Side-chain replacements in a minibinder against a nematode PH domain-containing protein

A loop phenylalanine stood out at the modelled binding site on the PH domain-containing protein of Meloidogyne javanica, its ring adjoining a patch of aliphatic side chains bordered by lysine and arginine. All structures and outcomes described here were computed, and none was tested by experiment.

Target sequence: MSSLIKEGFIQRYKAGFLISNKWKSNYVVLYSDSTLAFFNNRGDGRPVETIYLKNVVPYTCVGFMCDRMPVRRPSLPQGVAVQRLVGIGMDPQASKVHWILFPSEQIL

Starting 91-residue minibinder: ESIKELEERLQSLIEKNGDDDGEFLVTFFIALMEAQYEEDVEEVRRRGGKDVEEKIRRAEERARRKLKEFREMMIEELEEERRRREERRRQ

Modelled complex:
Amino acid sequence: MSSLIKEGFIQRYKAGFLISNKWKSNYVVLYSDSTLAFFNNRGDGRPVETIYLKNVVPYTCVGFMCDRMPVRRPSLPQGVAVQRLVGIGMDPQASKVHWILFPSEQIL
Amino acid sequence: ESIKELEERLQSLIEKNGDDDGEFLVTFFIALMEAQYEEDVEEVRRRGGKDVEEKIRRAEERARRKLKEFREMMIEELEEERRRREERRRQ
Repeated sequence: MSSLIKEGFIQRYKAGFLISNKWKSNYVVLYSDSTLAFFNNRGDGRPVETIYLKNVVPYTCVGFMCDRMPVRRPSLPQGVAVQRLVGIGMDPQASKVHWILFPSEQIL
Repeated sequence: ESIKELEERLQSLIEKNGDDDGEFLVTFFIALMEAQYEEDVEEVRRRGGKDVEEKIRRAEERARRKLKEFREMMIEELEEERRRREERRRQ
């Protein structure tokens, strides 16, 4: 049985065709079976996205290593350190990437 | 130094600097590295053959290297933040 390891708010990058690209708040739960579940709101009953980290570890980059991915990373909000950025590629070509910003103090 | 000891040092770094927000990132990174290590070991054992212990040792070393590398990145971020705070204070 999986158990909750950590939960909290993060920012997930939302690319839109007719909508400006922007970072959207999601509530995330990390489970002991390496499942990462994303919710639009805290307390929602069903996740909007679920990622099994074991399937995507080879394609996941943290911090400055995100610049080594086969696709360009999004621009970061002002004052956000790149060390808080994670790119979870869903395949070796990173045709789909979940870009996540973990919380941090804003730096001016 | 063992994988667990490196994980504890990484957690301690964030706790000592009072970076509650950083705890989430560190916890995520540790889970990612443990998943990578477990997958590497499972693959070695699934394949079998000679040198299983040496291949597992190499998986351990890779995990340790990534943990050290991530910790160094976090230390640099904390030092950069401290310098910027001092600069604001001196103006």

That phenylalanine, target Phe102, met Phe24, Leu25 and Phe28 of the binder's second helix, while the third helix lay against target Val62, Phe64, Gln83 and Arg84. A script chose replacements in the binder, and each variant was compared with the baseline, the best design up to that point.

1. Phe28 to His was strongly disfavored by the calculation. The phenyl ring had rested against target Leu53, Val86 and Phe102, and with histidine the binder could not be placed reliably. A smaller, polar ring probably suited this hydrophobic pocket poorly.

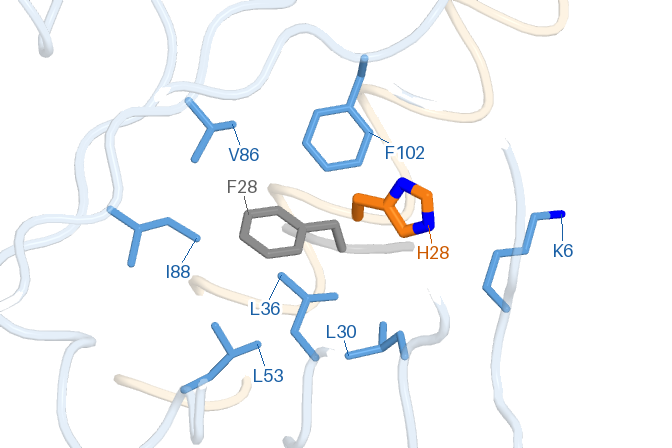
Phe28 to His, overlaid on the baseline pose, with the old side chain gray, the new one orange and target residues, including Leu53, Val86 and Phe102, blue. Throughout, dashed lines are the polar contacts of just the one model drawn; the discussion ignores those that don't recur across predictions.

2. Leu32 to Val, in the second helix, lowered predicted affinity. Leucine had reached target Val57 and Thr60, whereas the shorter valine kept only Thr60. Binder Phe24 also lost target Pro103, and binder Ala31 lost target Leu30, suggesting a looser fit along the helix.

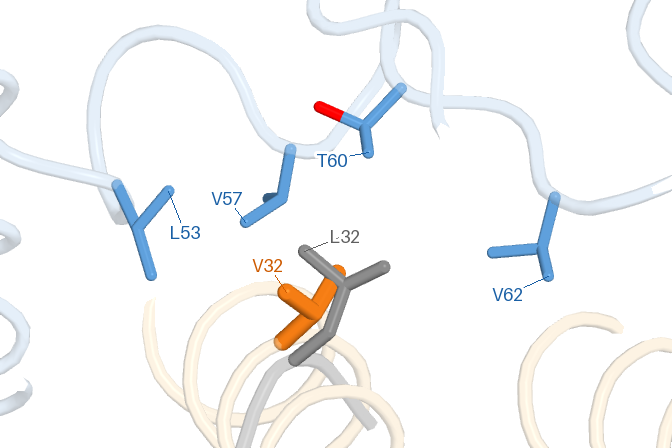
Leu32 to Val beside target Leu53, Val57, Thr60 and Val62.

3. Phe24 to Met left predicted affinity about the same, and the baseline stood. Methionine retained target Lys6, Gly8, Ile10, Phe102 and Pro103 while giving up Glu7 and Val28. A flexible hydrophobic chain apparently covered enough of this surface to stand in for the ring.

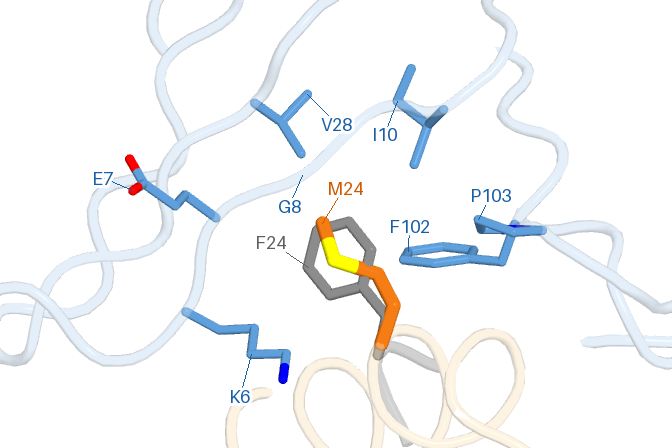
Phe24 to Met among target Lys6, Ile10, Val28 and Phe102.

4. With Leu32 to Ser, predicted affinity was far lower. No dependable complex emerged, probably because a small hydroxyl side chain could not cover target Val57 and Thr60 as leucine had.

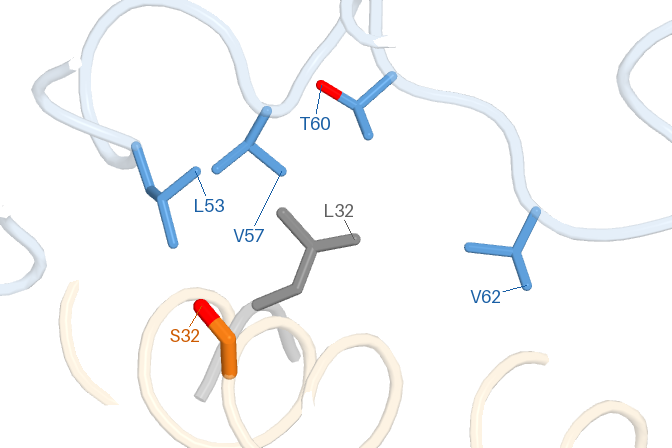
Leu32 to Ser, overlaid on the baseline pose, near target Val57 and Thr60.

5. Glu15 to Arg, Phe28 to Leu and Glu77 to Phe were together heavily disfavored, leaving the binding mode uncertain. Glu15, in the first helix, had made no lasting contact, but Phe28 had filled the hydrophobic pocket and Glu77 had formed a salt bridge with target Arg84. The loss could not be assigned to any one replacement.

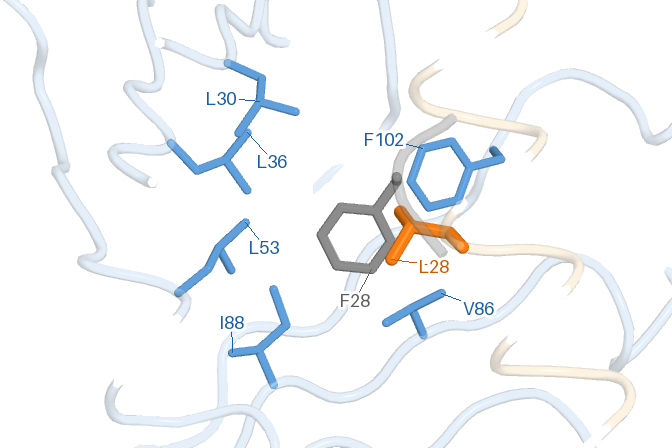
Phe28 to Leu amid target Leu53, Val86, Ile88 and Phe102.

6. Arg9 to Lys, Glu76 to Pro and Glu77 to Leu gave higher predicted affinity, and all three entered the baseline. Positions 9 and 76 had no steady target contact before or after. In the third helix, Leu77 stayed against target Ala81, Gln83 and Arg84, while binder Glu81 took over the salt bridge to that arginine and binder Phe24 lost target Pro103. Leucine may have suited the nonpolar parts of its neighbors, but its effect was not isolated, and proline ordinarily strains a helix.

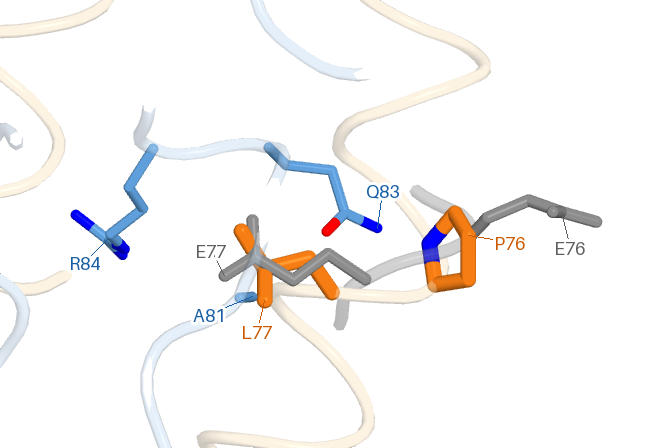
Glu77 to Leu and Glu76 to Pro, with target Ala81, Gln83 and Arg84.

7. The calculation strongly disfavored Phe70 to Trp. This third-helix phenylalanine had leaned on target Val62, and the variant yielded no trustworthy placement. The larger indole may not have fitted the available space.

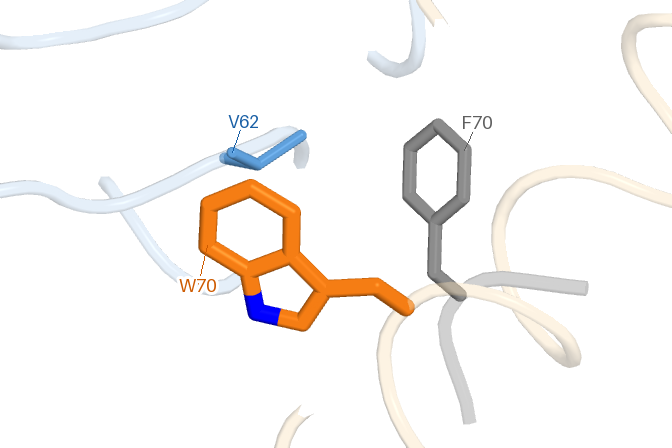
Phe70 to Trp beside target Val62.

8. Phe29 to Tyr was favored by the calculation and carried forward. Either ring touched target Val62 from the second helix, but neighboring binder Phe28 now also reached target Ile88. The hydroxyl showed no hydrogen bond to the target, so the benefit may have come indirectly, through better seating in the pocket.

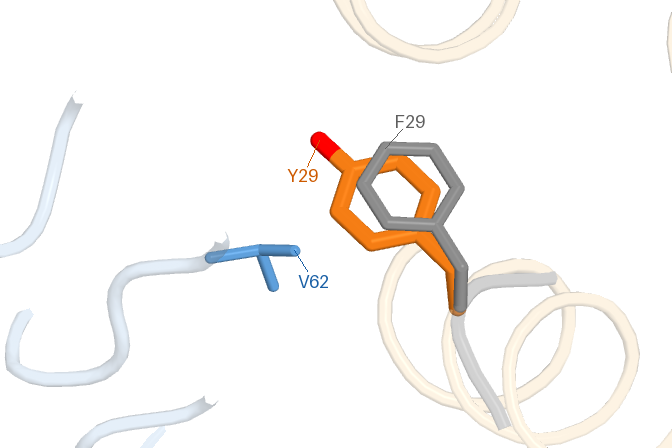
Phe29 to Tyr next to target Val62.

9. Glu38 to Asp made little difference to predicted affinity and was not kept. Both acids lay against target Lys54 and formed a salt bridge with it, suggesting that the flexible lysine could accommodate either length.

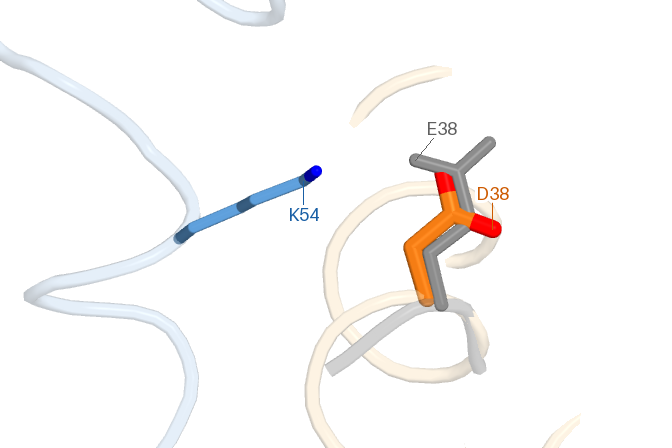
Glu38 to Asp facing target Lys54.

10. Predicted affinity was much lower for Gly22 to Gln, Thr27 to Ser and Phe70 to Met combined. Gly22 had only grazed target Arg84, Thr27 had brushed target Ile5, Lys6 and Leu30, and Phe70 had covered target Val62. The variant could not be positioned with confidence, and this comparison did not separate the three effects.

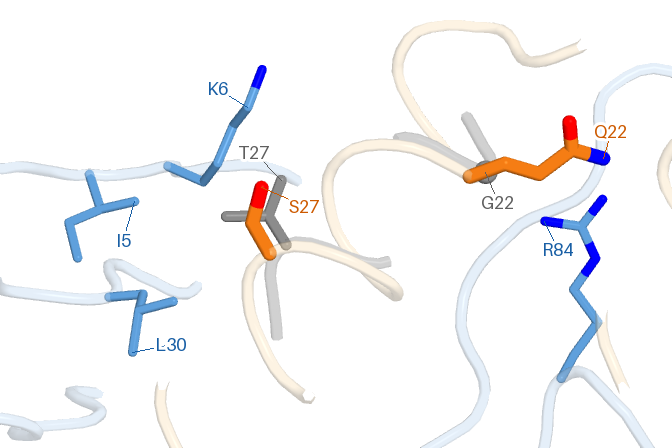
Thr27 to Ser and Gly22 to Gln, with target Ile5, Lys6, Leu30 and Arg84.

11. Phe24 to Pro, Phe28 to Tyr and Gln36 to Ser were sharply disfavored as a set, and no reliable complex was obtained. Proline removed the ring spanning target Lys6, Ile10 and Phe102 and could have distorted the second helix. Tyrosine added a hydroxyl at the pocket position, and serine shortened a side chain that had met target Val57. Any of these might have contributed.

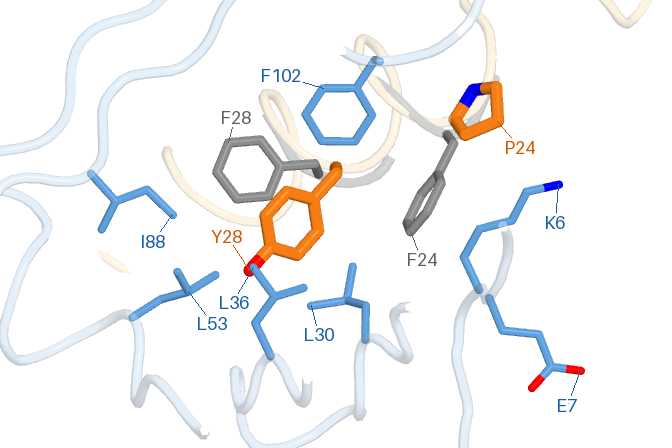
Phe28 to Tyr and Phe24 to Pro, overlaid on the baseline pose, near target Lys6, Leu53 and Phe102.

12. Phe28 to Tyr, Tyr29 to Trp and Phe70 to Leu greatly lowered predicted affinity, with the bound arrangement unresolved. Phe28 had been enclosed by target Leu36, Leu53, Val86, Ile88 and Phe102, whose side chains offered a hydroxyl no partner. Reshaping the residues against target Val62 was an equally possible cause.

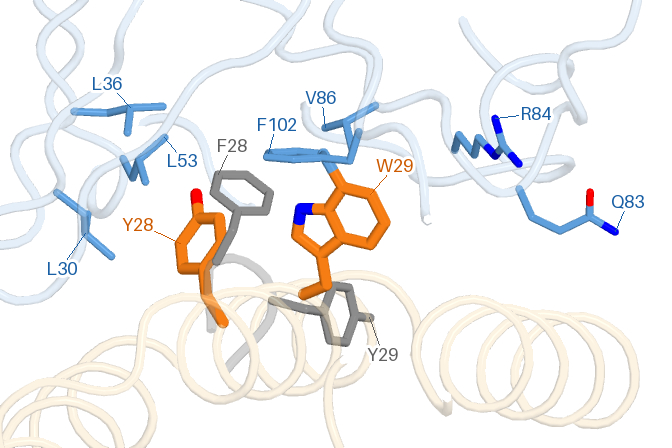
Phe28 to Tyr and Tyr29 to Trp, with target Leu36, Leu53, Arg84 and Phe102.

13. For Met73 to Phe, in the third helix, predicted affinity was far lower. The ring kept methionine's contacts with target Gly63, Phe64 and Gln83, but binder Phe28 lost target Leu36 and Ile88, and binder Phe70 lost target Val62. The rigid side chain may have propped the binder away from the surface.

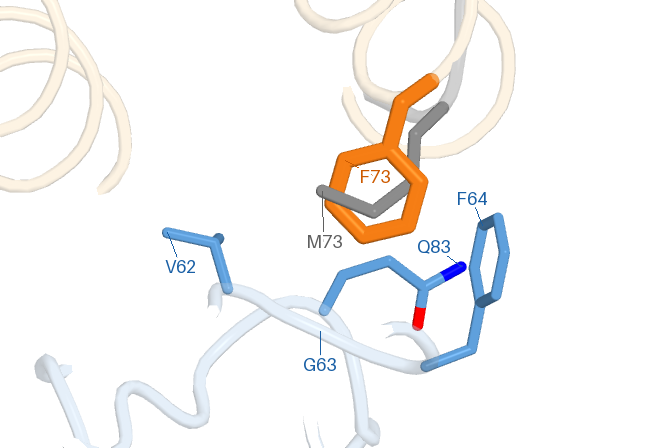
Met73 to Phe against target Val62, Gly63, Phe64 and Gln83.

14. The calculation heavily disfavored the combination of Leu32 to Ile, Glu42 to Asp and Glu81 to Val, and found no convincing placement. Leu32 had contacted target Leu53, Val57 and Thr60, while Glu42 and Glu81 had paired with target Lys54 and Arg84, respectively. Altered branching, a shorter acid and a lost charge all remained candidate explanations.

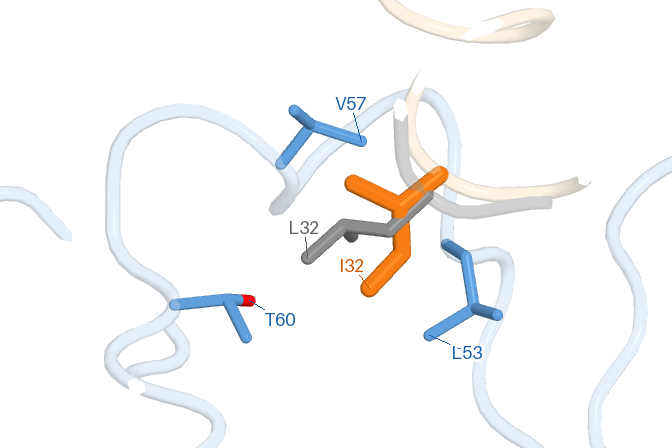
Leu32 to Ile beside target Leu53, Val57 and Thr60.

15. Gly22 to Gln alone gave much lower predicted affinity. Glutamine, early in the second helix, pressed against target Arg84, which glycine had scarcely reached. Binder Asp19 and Asp21 gained contacts around target Phe102 and Ser104, but binder Glu38 lost its packing against target Lys54, and binder Arg85 its salt bridge to target Glu105. The added bulk perhaps shifted the binder, and could have sufficed to impair variant 10.

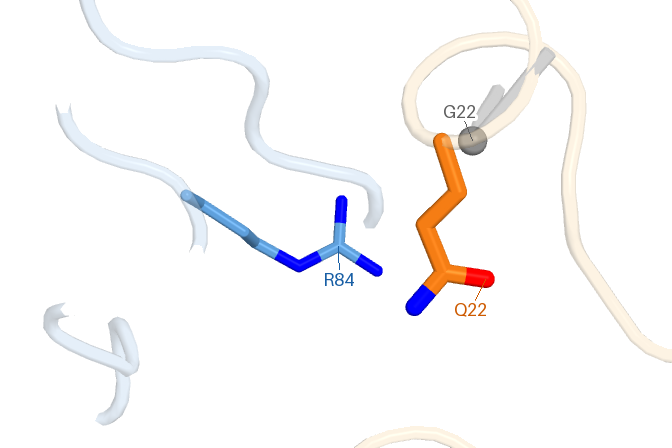
Gly22 to Gln next to target Arg84.

16. Leu25 to Phe was roughly neutral in the calculation and was not adopted. The ring added target Val62 and Gln83 to the existing contacts with target Arg84 and Phe102. However, binder Phe28, Leu32 and Phe70 lost target Ile88, Leu53 and Val62, respectively, so gains and losses seemed to cancel.

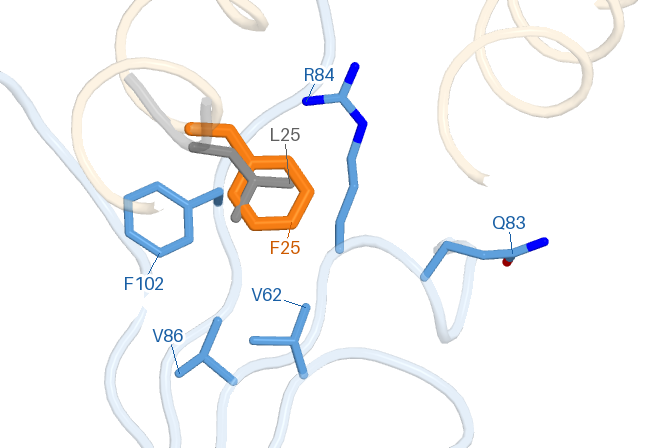
Leu25 to Phe among target Val62, Gln83, Arg84 and Phe102.

17. Leu32 to Asp was strongly disfavored, and the model settled on no credible complex. A carboxylate facing target Leu53, Val57 and Thr60 would have shed water without finding a countercharge. Together with valine and serine, it suggested a need for both the reach and the hydrophobicity of leucine.

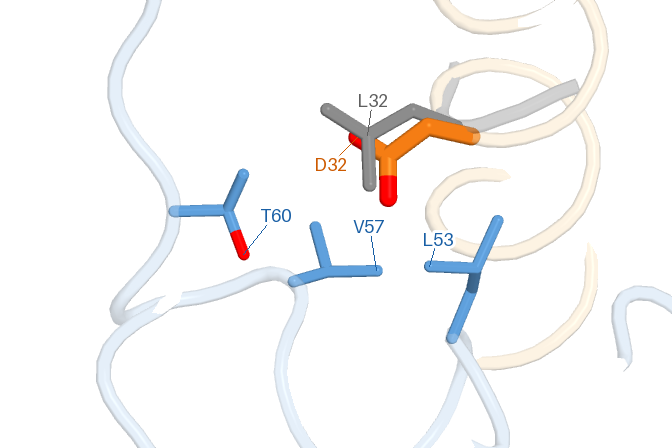
Leu32 to Asp, overlaid on the baseline pose, near target Leu53, Val57 and Thr60.

18. Predicted affinity was higher with Asp21 to Gln, which joined the baseline. At the start of the second helix, aspartate had touched target Pro103 and Ser104 and hydrogen-bonded to the backbone of target Glu105. Glutamine instead bonded to the backbone of target Phe9 and lay against target Phe102 and Pro103. Reaching that strand with a longer, neutral amide apparently outweighed what binder Phe28, Met73 and Arg85 lost with target Phe102, Gly63 and Glu105, respectively.

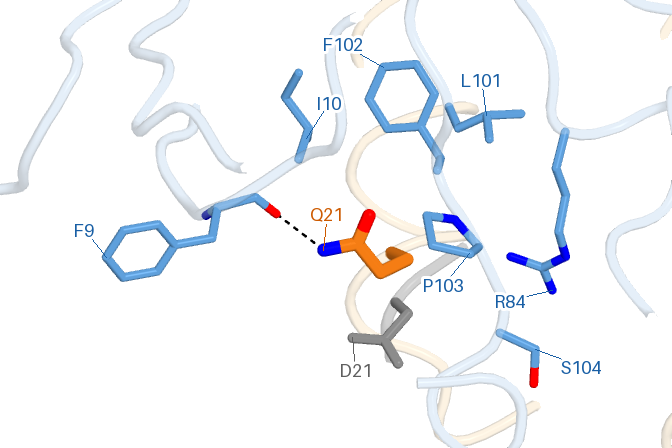
Asp21 to Gln with target Phe9, Phe102, Pro103 and Ser104.

19. Phe28 to Asn left predicted affinity far lower and the binder's position undetermined. The small polar amide presumably could not replace a ring set among target Leu36, Leu53, Val86 and Ile88, in keeping with the histidine result.

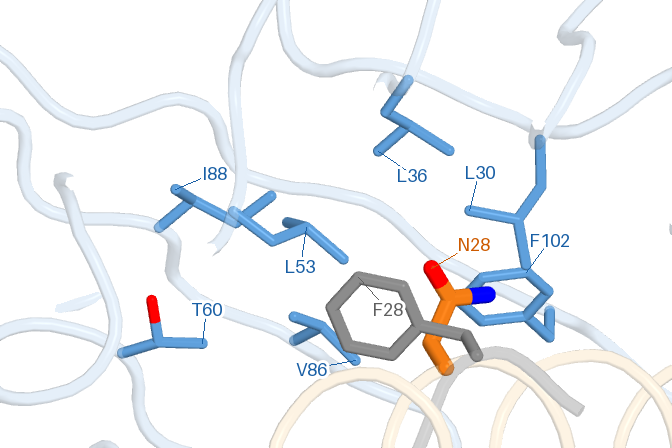
Phe28 to Asn, overlaid on the baseline pose, amid target Leu36, Leu53, Val86 and Ile88.

The best design was variant 18, with a confidently modelled interface and far higher predicted affinity than the start. It carried Arg9 to Lys, Asp21 to Gln, Phe29 to Tyr, Glu76 to Pro and Glu77 to Leu.

Final sequence: ESIKELEEKLQSLIEKNGDDQGEFLVTFYIALMEAQYEEDVEEVRRRGGKDVEEKIRRAEERARRKLKEFREMMIPLLEEERRRREERRRQ

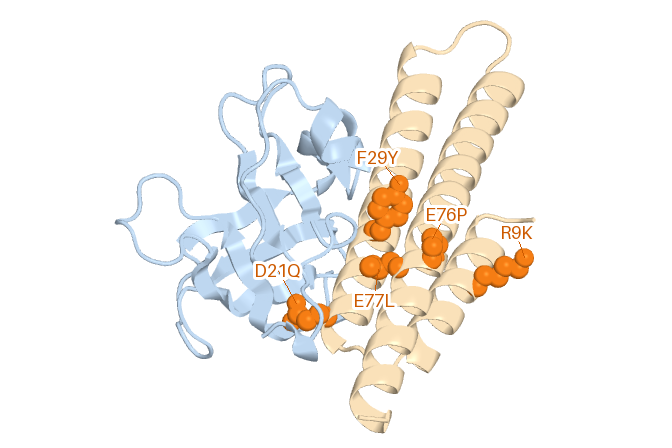
The final complex, with the target pale blue, the binder pale orange and side chains that differ from the start as orange spheres.

Overall, the predictions favored a hydrophobic face on the binder's second helix: phenylalanine at 28 in the pocket of target Leu36, Leu53, Val86 and Ile88, and leucine at 32 against target Leu53, Val57 and Thr60. Near target Phe102 there was more latitude, with phenylalanine or methionine accepted at binder position 24 and leucine or phenylalanine at 25. Around this core, they preferred binder Gln21 for its backbone hydrogen bond, Tyr29 and Phe70 over target Val62, and flexible Met73 by target Phe64. Binder Leu77 was favored only as part of a combination. Acidic binder residues complemented target Lys6, Lys54 and Arg84 at the rim, with either acid serving at 38. The changes to avoid, by these predictions, were polar side chains at binder positions 28 and 32, a shorter hydrophobic one at 32, and added bulk at 22, 70 or 73.